Side-chain edits in a nanobody against a TetR-type protein

The target is an HTH tetR-type domain-containing protein from Gammaproteobacteria.

Target sequence: MSSLGVCEDLLQVRYILKNIKKLSGNLNTKDTILKVACKKYLELGDAGFSMRSIAKEIGITPMAIYKHFENKEALQHELLKEAFRIFSNYLYEGLKGKSAKERFDLTADAYFNFAVQQSAYFELIFLSVNPMNSLKARDVIRQESMPSFQFLVDRVRDCINDGYLKDAMPMKYP

Starting nanobody, numbered sequentially along the chain: QVQLVETGGGLVQPGGSLRLSCTASGFTFNILFMTWYRQAPGKQRELVAVIITFNDVPNYTDSVRGRFTISRDNTKNMVYLQMNSLKPEDTAVYYCNVNAGDSWGQGTQVTVSS

Co-folded model of the target and the binder:
Amino acid sequence: MSSLGVCEDLLQVRYILKNIKKLSGNLNTKDTILKVACKKYLELGDAGFSMRSIAKEIGITPMAIYKHFENKEALQHELLKEAFRIFSNYLYEGLKGKSAKERFDLTADAYFNFAVQQSAYFELIFLSVNPMNSLKARDVIRQESMPSFQFLVDRVRDCINDGYLKDAMPMKYP
Amino acid sequence: QVQLVETGGGLVQPGGSLRLSCTASGFTFNILFMTWYRQAPGKQRELVAVIITFNDVPNYTDSVRGRFTISRDNTKNMVYLQMNSLKPEDTAVYYCNVNAGDSWGQGTQVTVSS
Repeated sequence: MSSLGVCEDLLQVRYILKNIKKLSGNLNTKDTILKVACKKYLELGDAGFSMRSIAKEIGITPMAIYKHFENKEALQHELLKEAFRIFSNYLYEGLKGKSAKERFDLTADAYFNFAVQQSAYFELIFLSVNPMNSLKARDVIRQESMPSFQFLVDRVRDCINDGYLKDAMPMKYP
Repeated sequence: QVQLVETGGGLVQPGGSLRLSCTASGFTFNILFMTWYRQAPGKQRELVAVIITFNDVPNYTDSVRGRFTISRDNTKNMVYLQMNSLKPEDTAVYYCNVNAGDSWGQGTQVTVSS
């Protein structure tokens, strides 16, 4: 085993541990509430998604949650907004591509990295069969998803226009 | 058809400032990113600044961070680049873009020279 390979592994582990500690210490109460809310929704559905149960898991009072979120519906809307905000930050990498193909490949990588590294938010956005149960939540999902969806569609369109992909994709866009 | 018109370039001394403007038209309102790119002579076009339309959060390439500020006016479909503390290496044609699309304007020349 090379001494360089062992040294790099130890440095990587120390770097990961340092950043885990730093992220933990830098999370504000609002971000913590949103992460726990996401977990509760995915695990227990709408019934387990309550201000009291979130507060209990964090170890704070329900009043502390109300300082950040007016009600359960507001919390749900902010959760969806946060999920799409994080997804948008991943899609940023696609802007660095110098060709239609490179932008497509970078965007595909970003999509998969989001799915792996932010699996709870990925599940909330892409895998939830029954989204949150209000018409307002459905409107928020539509509003927040359309720019990200359009960006993905544009990557495919650019590859078709560049001649890299066959015209095999349906051309109907929402 | 997306149409992009860049303005505000010019000749300035090192340390000077310019404000670039871009009018974007002919697109849907489903834009995730509004961007500024630049292309120096003999080089490939490179990303300079981006604003995420979702929440107007900016990001910058390292060479301009702290000196340039991207912003937009959603009501007028305009995006801006405030460039401060300009350096000779910022000399380039500057282009705006939406969603990294294939449509480009003529760009606006920025020249920083003593």

Every structure and outcome here is a computed prediction, and none rests on a binding measurement.

Variant 1. With Asn99Asp and Gly101Arg in CDR3, predicted affinity rises. Gly101 only grazes the target, whereas Arg101 reaches target Asp154 and forms a salt bridge. Asp99 keeps its contact with target Phe151 and its backbone hydrogen bond to Arg155, but trades a hydrogen bond to Asp154 for a like-charge approach. Binder Asp102 loses both a salt bridge to target Arg103 and an unfavorable approach to Asp158. The new salt bridge plausibly drives the gain, though the edits are not separated. This variant becomes the parent.

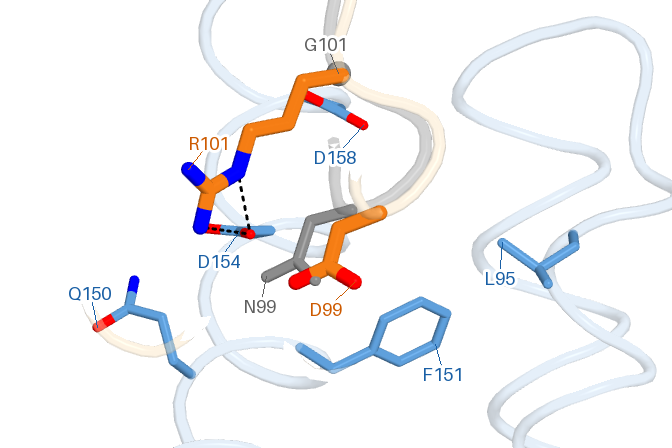
Asn99Asp and Gly101Arg near target Phe151 and Asp154, with old side chains gray, new ones orange and target residues blue. In every panel, a dashed line is a polar contact in that particular model; the description keeps to bonds found in a majority of the models.

Variant 2. Ala100Asp with Arg101Gln, both in CDR3, scores far below the parent. No reliable binding pose emerges. Glutamine cannot keep the salt bridge to target Asp154, and Asp100 puts a charge where alanine lightly touches target Leu95, Arg103, Arg155 and Asp158.

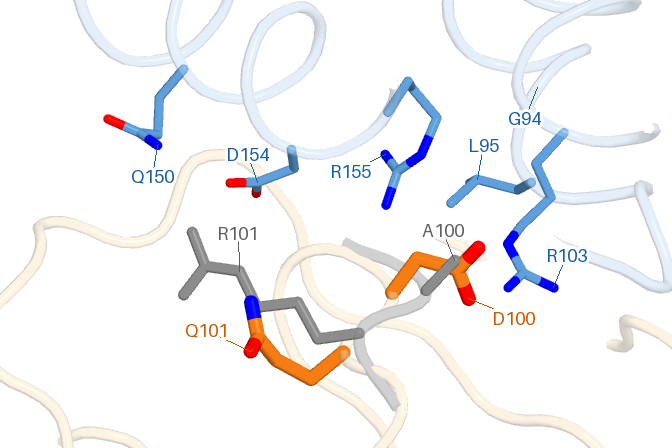
Ala100Asp and Arg101Gln on the parent's pose, near target Leu95, Arg103, Asp154 and Arg155.

Variant 3. Phe33Leu in CDR1, paired with Ala100Asp, ranks far worse, with no dependable pose. The parent's Phe33 lies against target Leu91, Tyr92, Leu95 and Phe151, a hydrophobic patch that leucine may fill less well. Asp100 could equally be responsible.

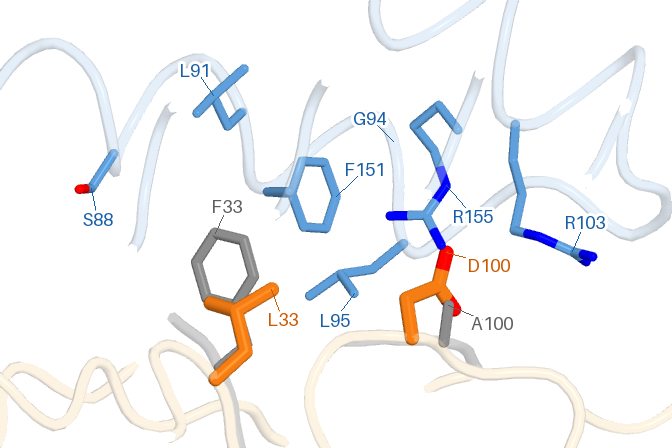
Phe33Leu and Ala100Asp on the parent's pose, near target Leu91, Leu95, Arg103 and Phe151.

Variant 4. Leu32Asn in CDR1 and Asn59Phe in CDR2 are together expected to hurt greatly. The pose becomes uncertain. Leu32 contacts target Ser88, Leu91, Pro147 and Phe151, a largely nonpolar surface that probably offers an amide little. Phe59 also adds bulk where asparagine rests on target Tyr92.

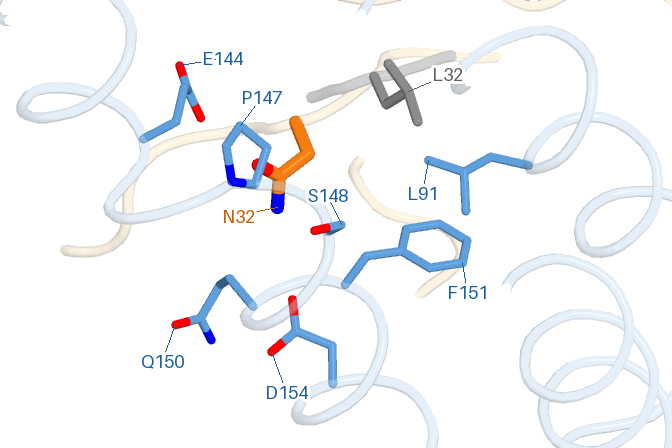
Leu32Asn near target Leu91, Pro147 and Phe151.

Variant 5. Combining Leu32Val and Phe33Leu makes predicted affinity fall sharply. Both side chains remain hydrophobic, yet the model cannot place the binder with confidence. Shrinking two neighbors probably leaves the surface around target Leu91 and Phe151 poorly covered.

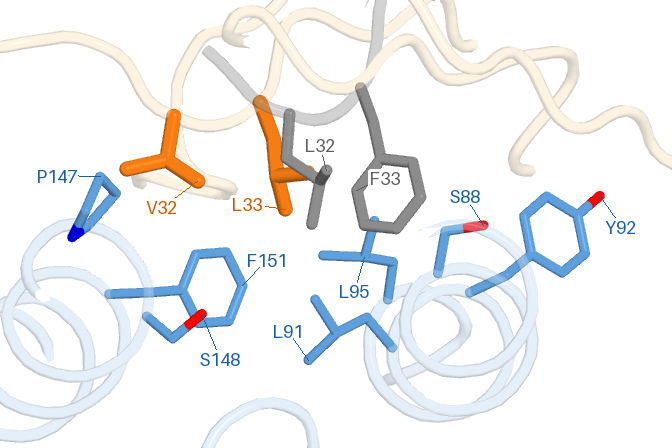
Leu32Val and Phe33Leu near target Leu91, Tyr92, Pro147 and Phe151.

Variant 6. Thr35Asp in CDR1 with Asn59Asp ranks far below the parent and yields no convincing pose. Thr35 sits against target Leu95, and Asn59 against Tyr92. Carboxylates are costly to shield from water, and neither contact supplies a positive charge to compensate.

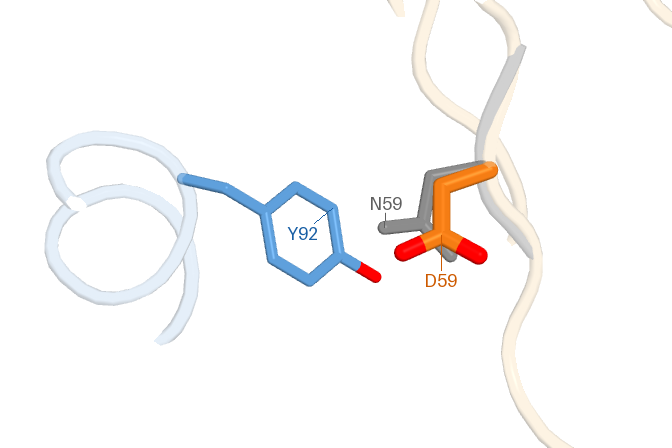
Asn59Asp on the parent's pose, beside target Tyr92.

Variant 7. The binder carrying Asn55Thr in CDR2 and Arg101Ser is predicted to bind more weakly. Neither new side chain holds a steady contact, so the packing on target Arg85 and the salt bridge to Asp154 both disappear, probably for lack of reach. Binder Phe54 gains a contact with target Phe84, but binder Asp102 again approaches the like charge of Asp158.

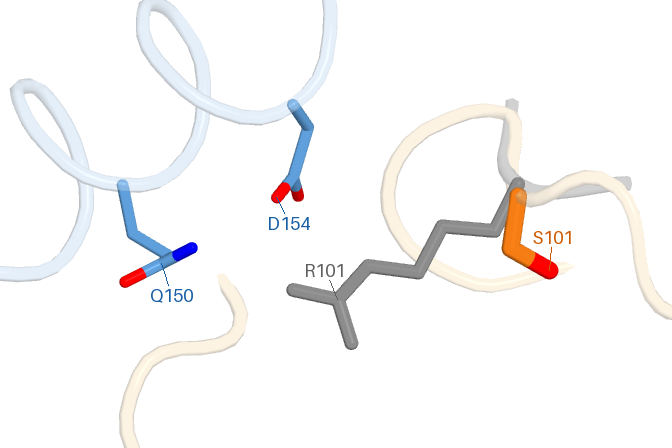
Arg101Ser near target Gln150 and Asp154.

Variant 8. Ile52Thr in CDR2 plus Arg101Asp scores far below the parent, and its placement is unresolved. Ile52 only brushes target Ser88 and Asn89. Charge reversal at 101 is the likelier cause, since it would replace attraction to target Asp154 with repulsion.

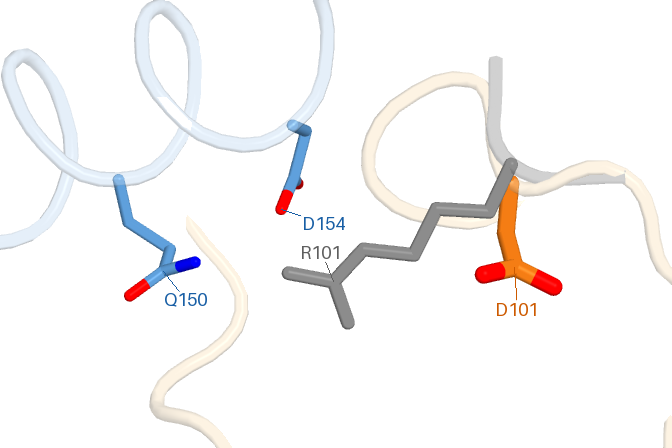
Arg101Asp on the parent's pose, near target Gln150 and Asp154.

Variant 9. Ile31Ser in CDR1 with Arg101Gln is expected to hurt. Position 31 skims target Pro147 before and after. Gln101 hydrogen-bonds to target Asp154, apparently a poorer substitute for the salt bridge. Binder Asn30 also loses target Gln150, and binder Asp102 nears Asp158. Because a pose survives with Gln101 here, Asp100 probably contributes to the larger loss in variant 2.

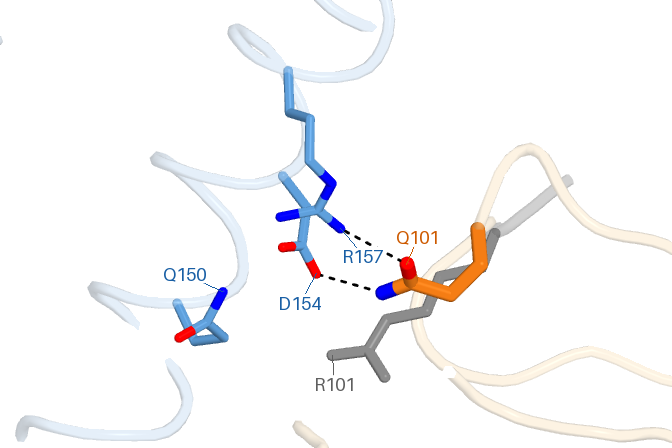
Arg101Gln near target Gln150, Asp154 and Arg157.

Variant 10. Leu32Ile with Asn55Arg ranks far worse, leaving no trustworthy pose. Isoleucine matches leucine in size but branches nearer the backbone, which may spoil the fit against target Pro147 and Phe151. Arg55 would also bring a positive charge beside target Arg85.

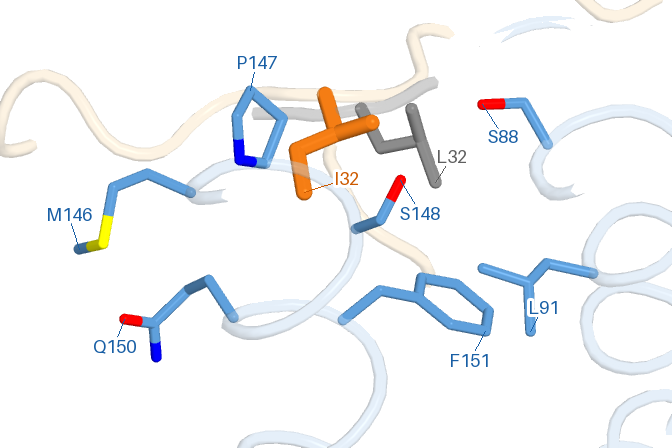
Leu32Ile on the parent's pose, near target Leu91, Pro147 and Phe151.

Variant 11. Predicted affinity falls with Leu32Val and Asn55Ser. Of leucine's partners, valine retains only target Pro147, losing Ser88, Leu91 and Phe151. Ser55 no longer holds against target Arg85. Since Val32 permits a pose here, Phe33Leu probably adds to the damage in variant 5.

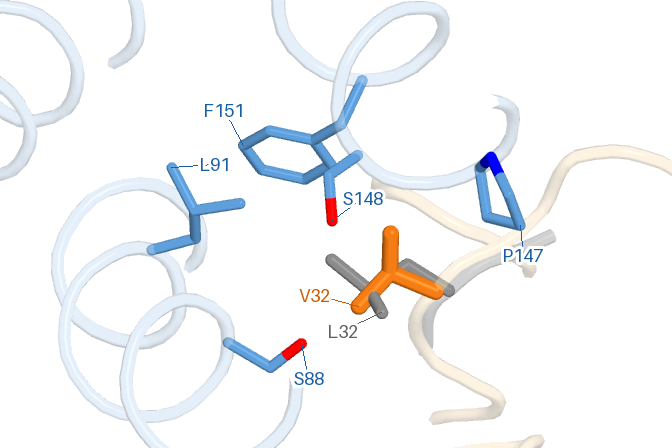
Leu32Val near target Ser88, Leu91, Pro147 and Phe151.

Variant 12. Asn30Trp in CDR1 together with Asn55Arg is predicted to bind far more weakly. No pose is well supported. Tryptophan may be too large where Asn30 meets target Met146 and Gln150. Arg55, however, recurs from variant 10, so repulsion from target Arg85 could account for both results.

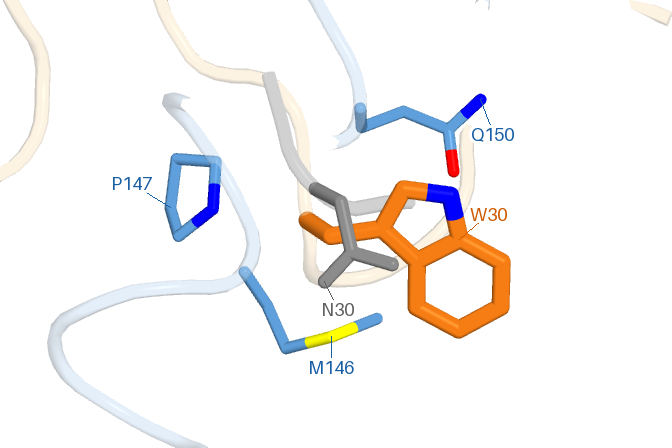
Asn30Trp on the parent's pose, near target Met146, Pro147 and Gln150.

Variant 13. Ile31Met with Asp99Lys scores far below the parent and has no settled pose. Ile31 has only marginal contact with target Pro147, and lysine should relieve the like-charge approach to target Asp154, so the contacts give no clear explanation. One possibility is that a long, positive side chain fits poorly near target Phe151 and Arg155.

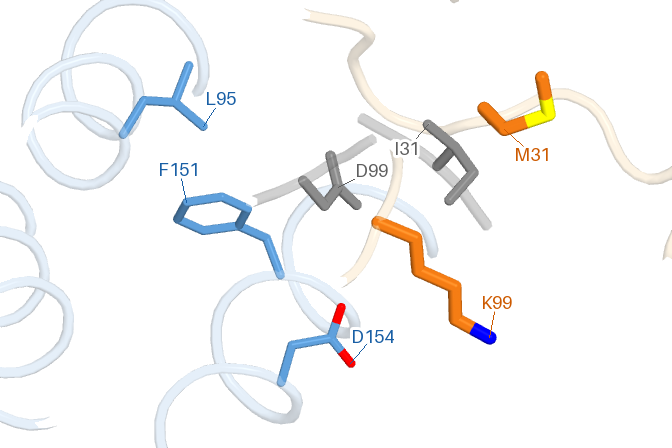
Asp99Lys and Ile31Met on the parent's pose, with target Leu95, Phe151 and Asp154.

Variant 14. Phe29Gly in CDR1 and Phe54Ile in CDR2 are together expected to help. Position 29 has no steady target contact in either form. Ile54 keeps phenylalanine's contacts with target Lys81 and Arg85 and exchanges Glu144 for Phe84, a better match for a nonpolar side chain. Binder Phe33 also gains target Ser88. The improvement may reflect better packing or a change in the CDR1 loop allowed by glycine. This variant becomes the parent, retaining Asp99 and Arg101.

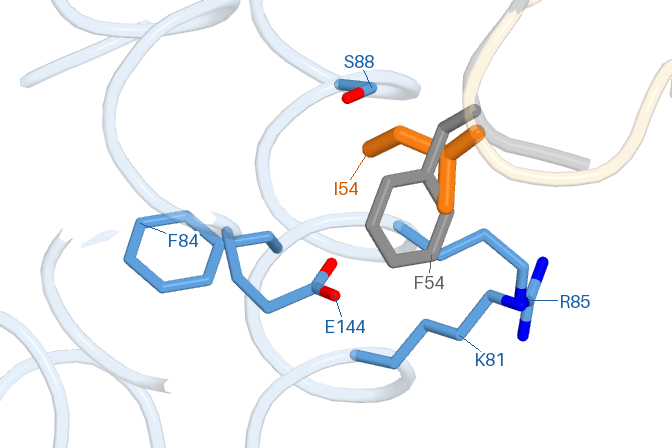
Phe54Ile near target Lys81, Phe84, Arg85 and Glu144.

Variant 15. Phe33Ile with Arg101Lys ranks far worse than this parent, and the pose is indeterminate. Isoleucine removes the ring that spans target Ser88, Leu91, Tyr92, Leu95 and Phe151. Lysine keeps the charge needed for target Asp154, though with less reach than arginine. The lost ring seems the likelier cause, but neither edit is tested alone.

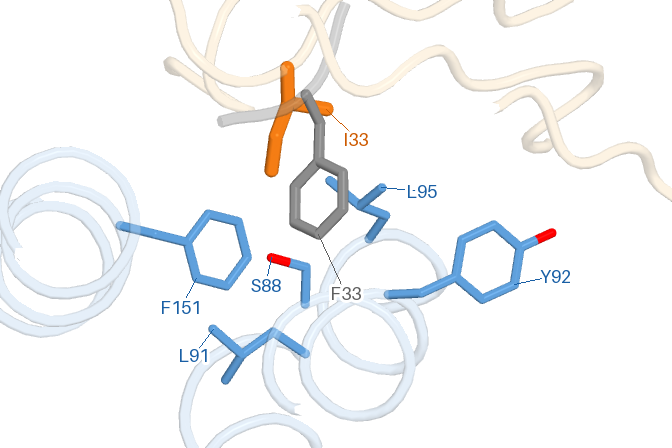
Phe33Ile on the parent's pose, near target Leu91, Tyr92, Leu95 and Phe151.

The best design is variant 14, carrying Phe29Gly, Phe54Ile, Asn99Asp and Gly101Arg. It ranks far better than the starting nanobody, and its interface is predicted with moderate confidence.

Final sequence: QVQLVETGGGLVQPGGSLRLSCTASGFTGNILFMTWYRQAPGKQRELVAVIITINDVPNYTDSVRGRFTISRDNTKNMVYLQMNSLKPEDTAVYYCNVDARDSWGQGTQVTVSS

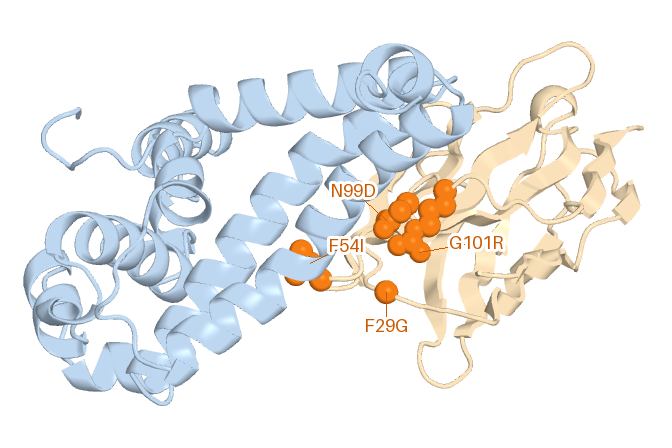
The final complex, with the target pale blue, the binder pale orange and side chains that differ from the start as orange spheres.

The predictions favor close hydrophobic coverage of target Leu91, Tyr92, Leu95, Pro147 and Phe151, centered on binder Leu32 and the aromatic Phe33. Binder Thr35, Leu47, Val50 and Asn59 extend that coverage, while framework Tyr37 hydrogen-bonds to the backbone of target Leu95. Around this core, they favor Arg101 for target Asp154, a short side chain at 99, isoleucine at 54 against target Phe84, and asparagine at 55 beside target Arg85. They disfavor smaller, polar or beta-branched replacements at 32 and 33, acids at 35, 59, 100 and 101, and positive charges at 55 and 99. Because every variant changes two positions, these preferences are inferred from paired edits.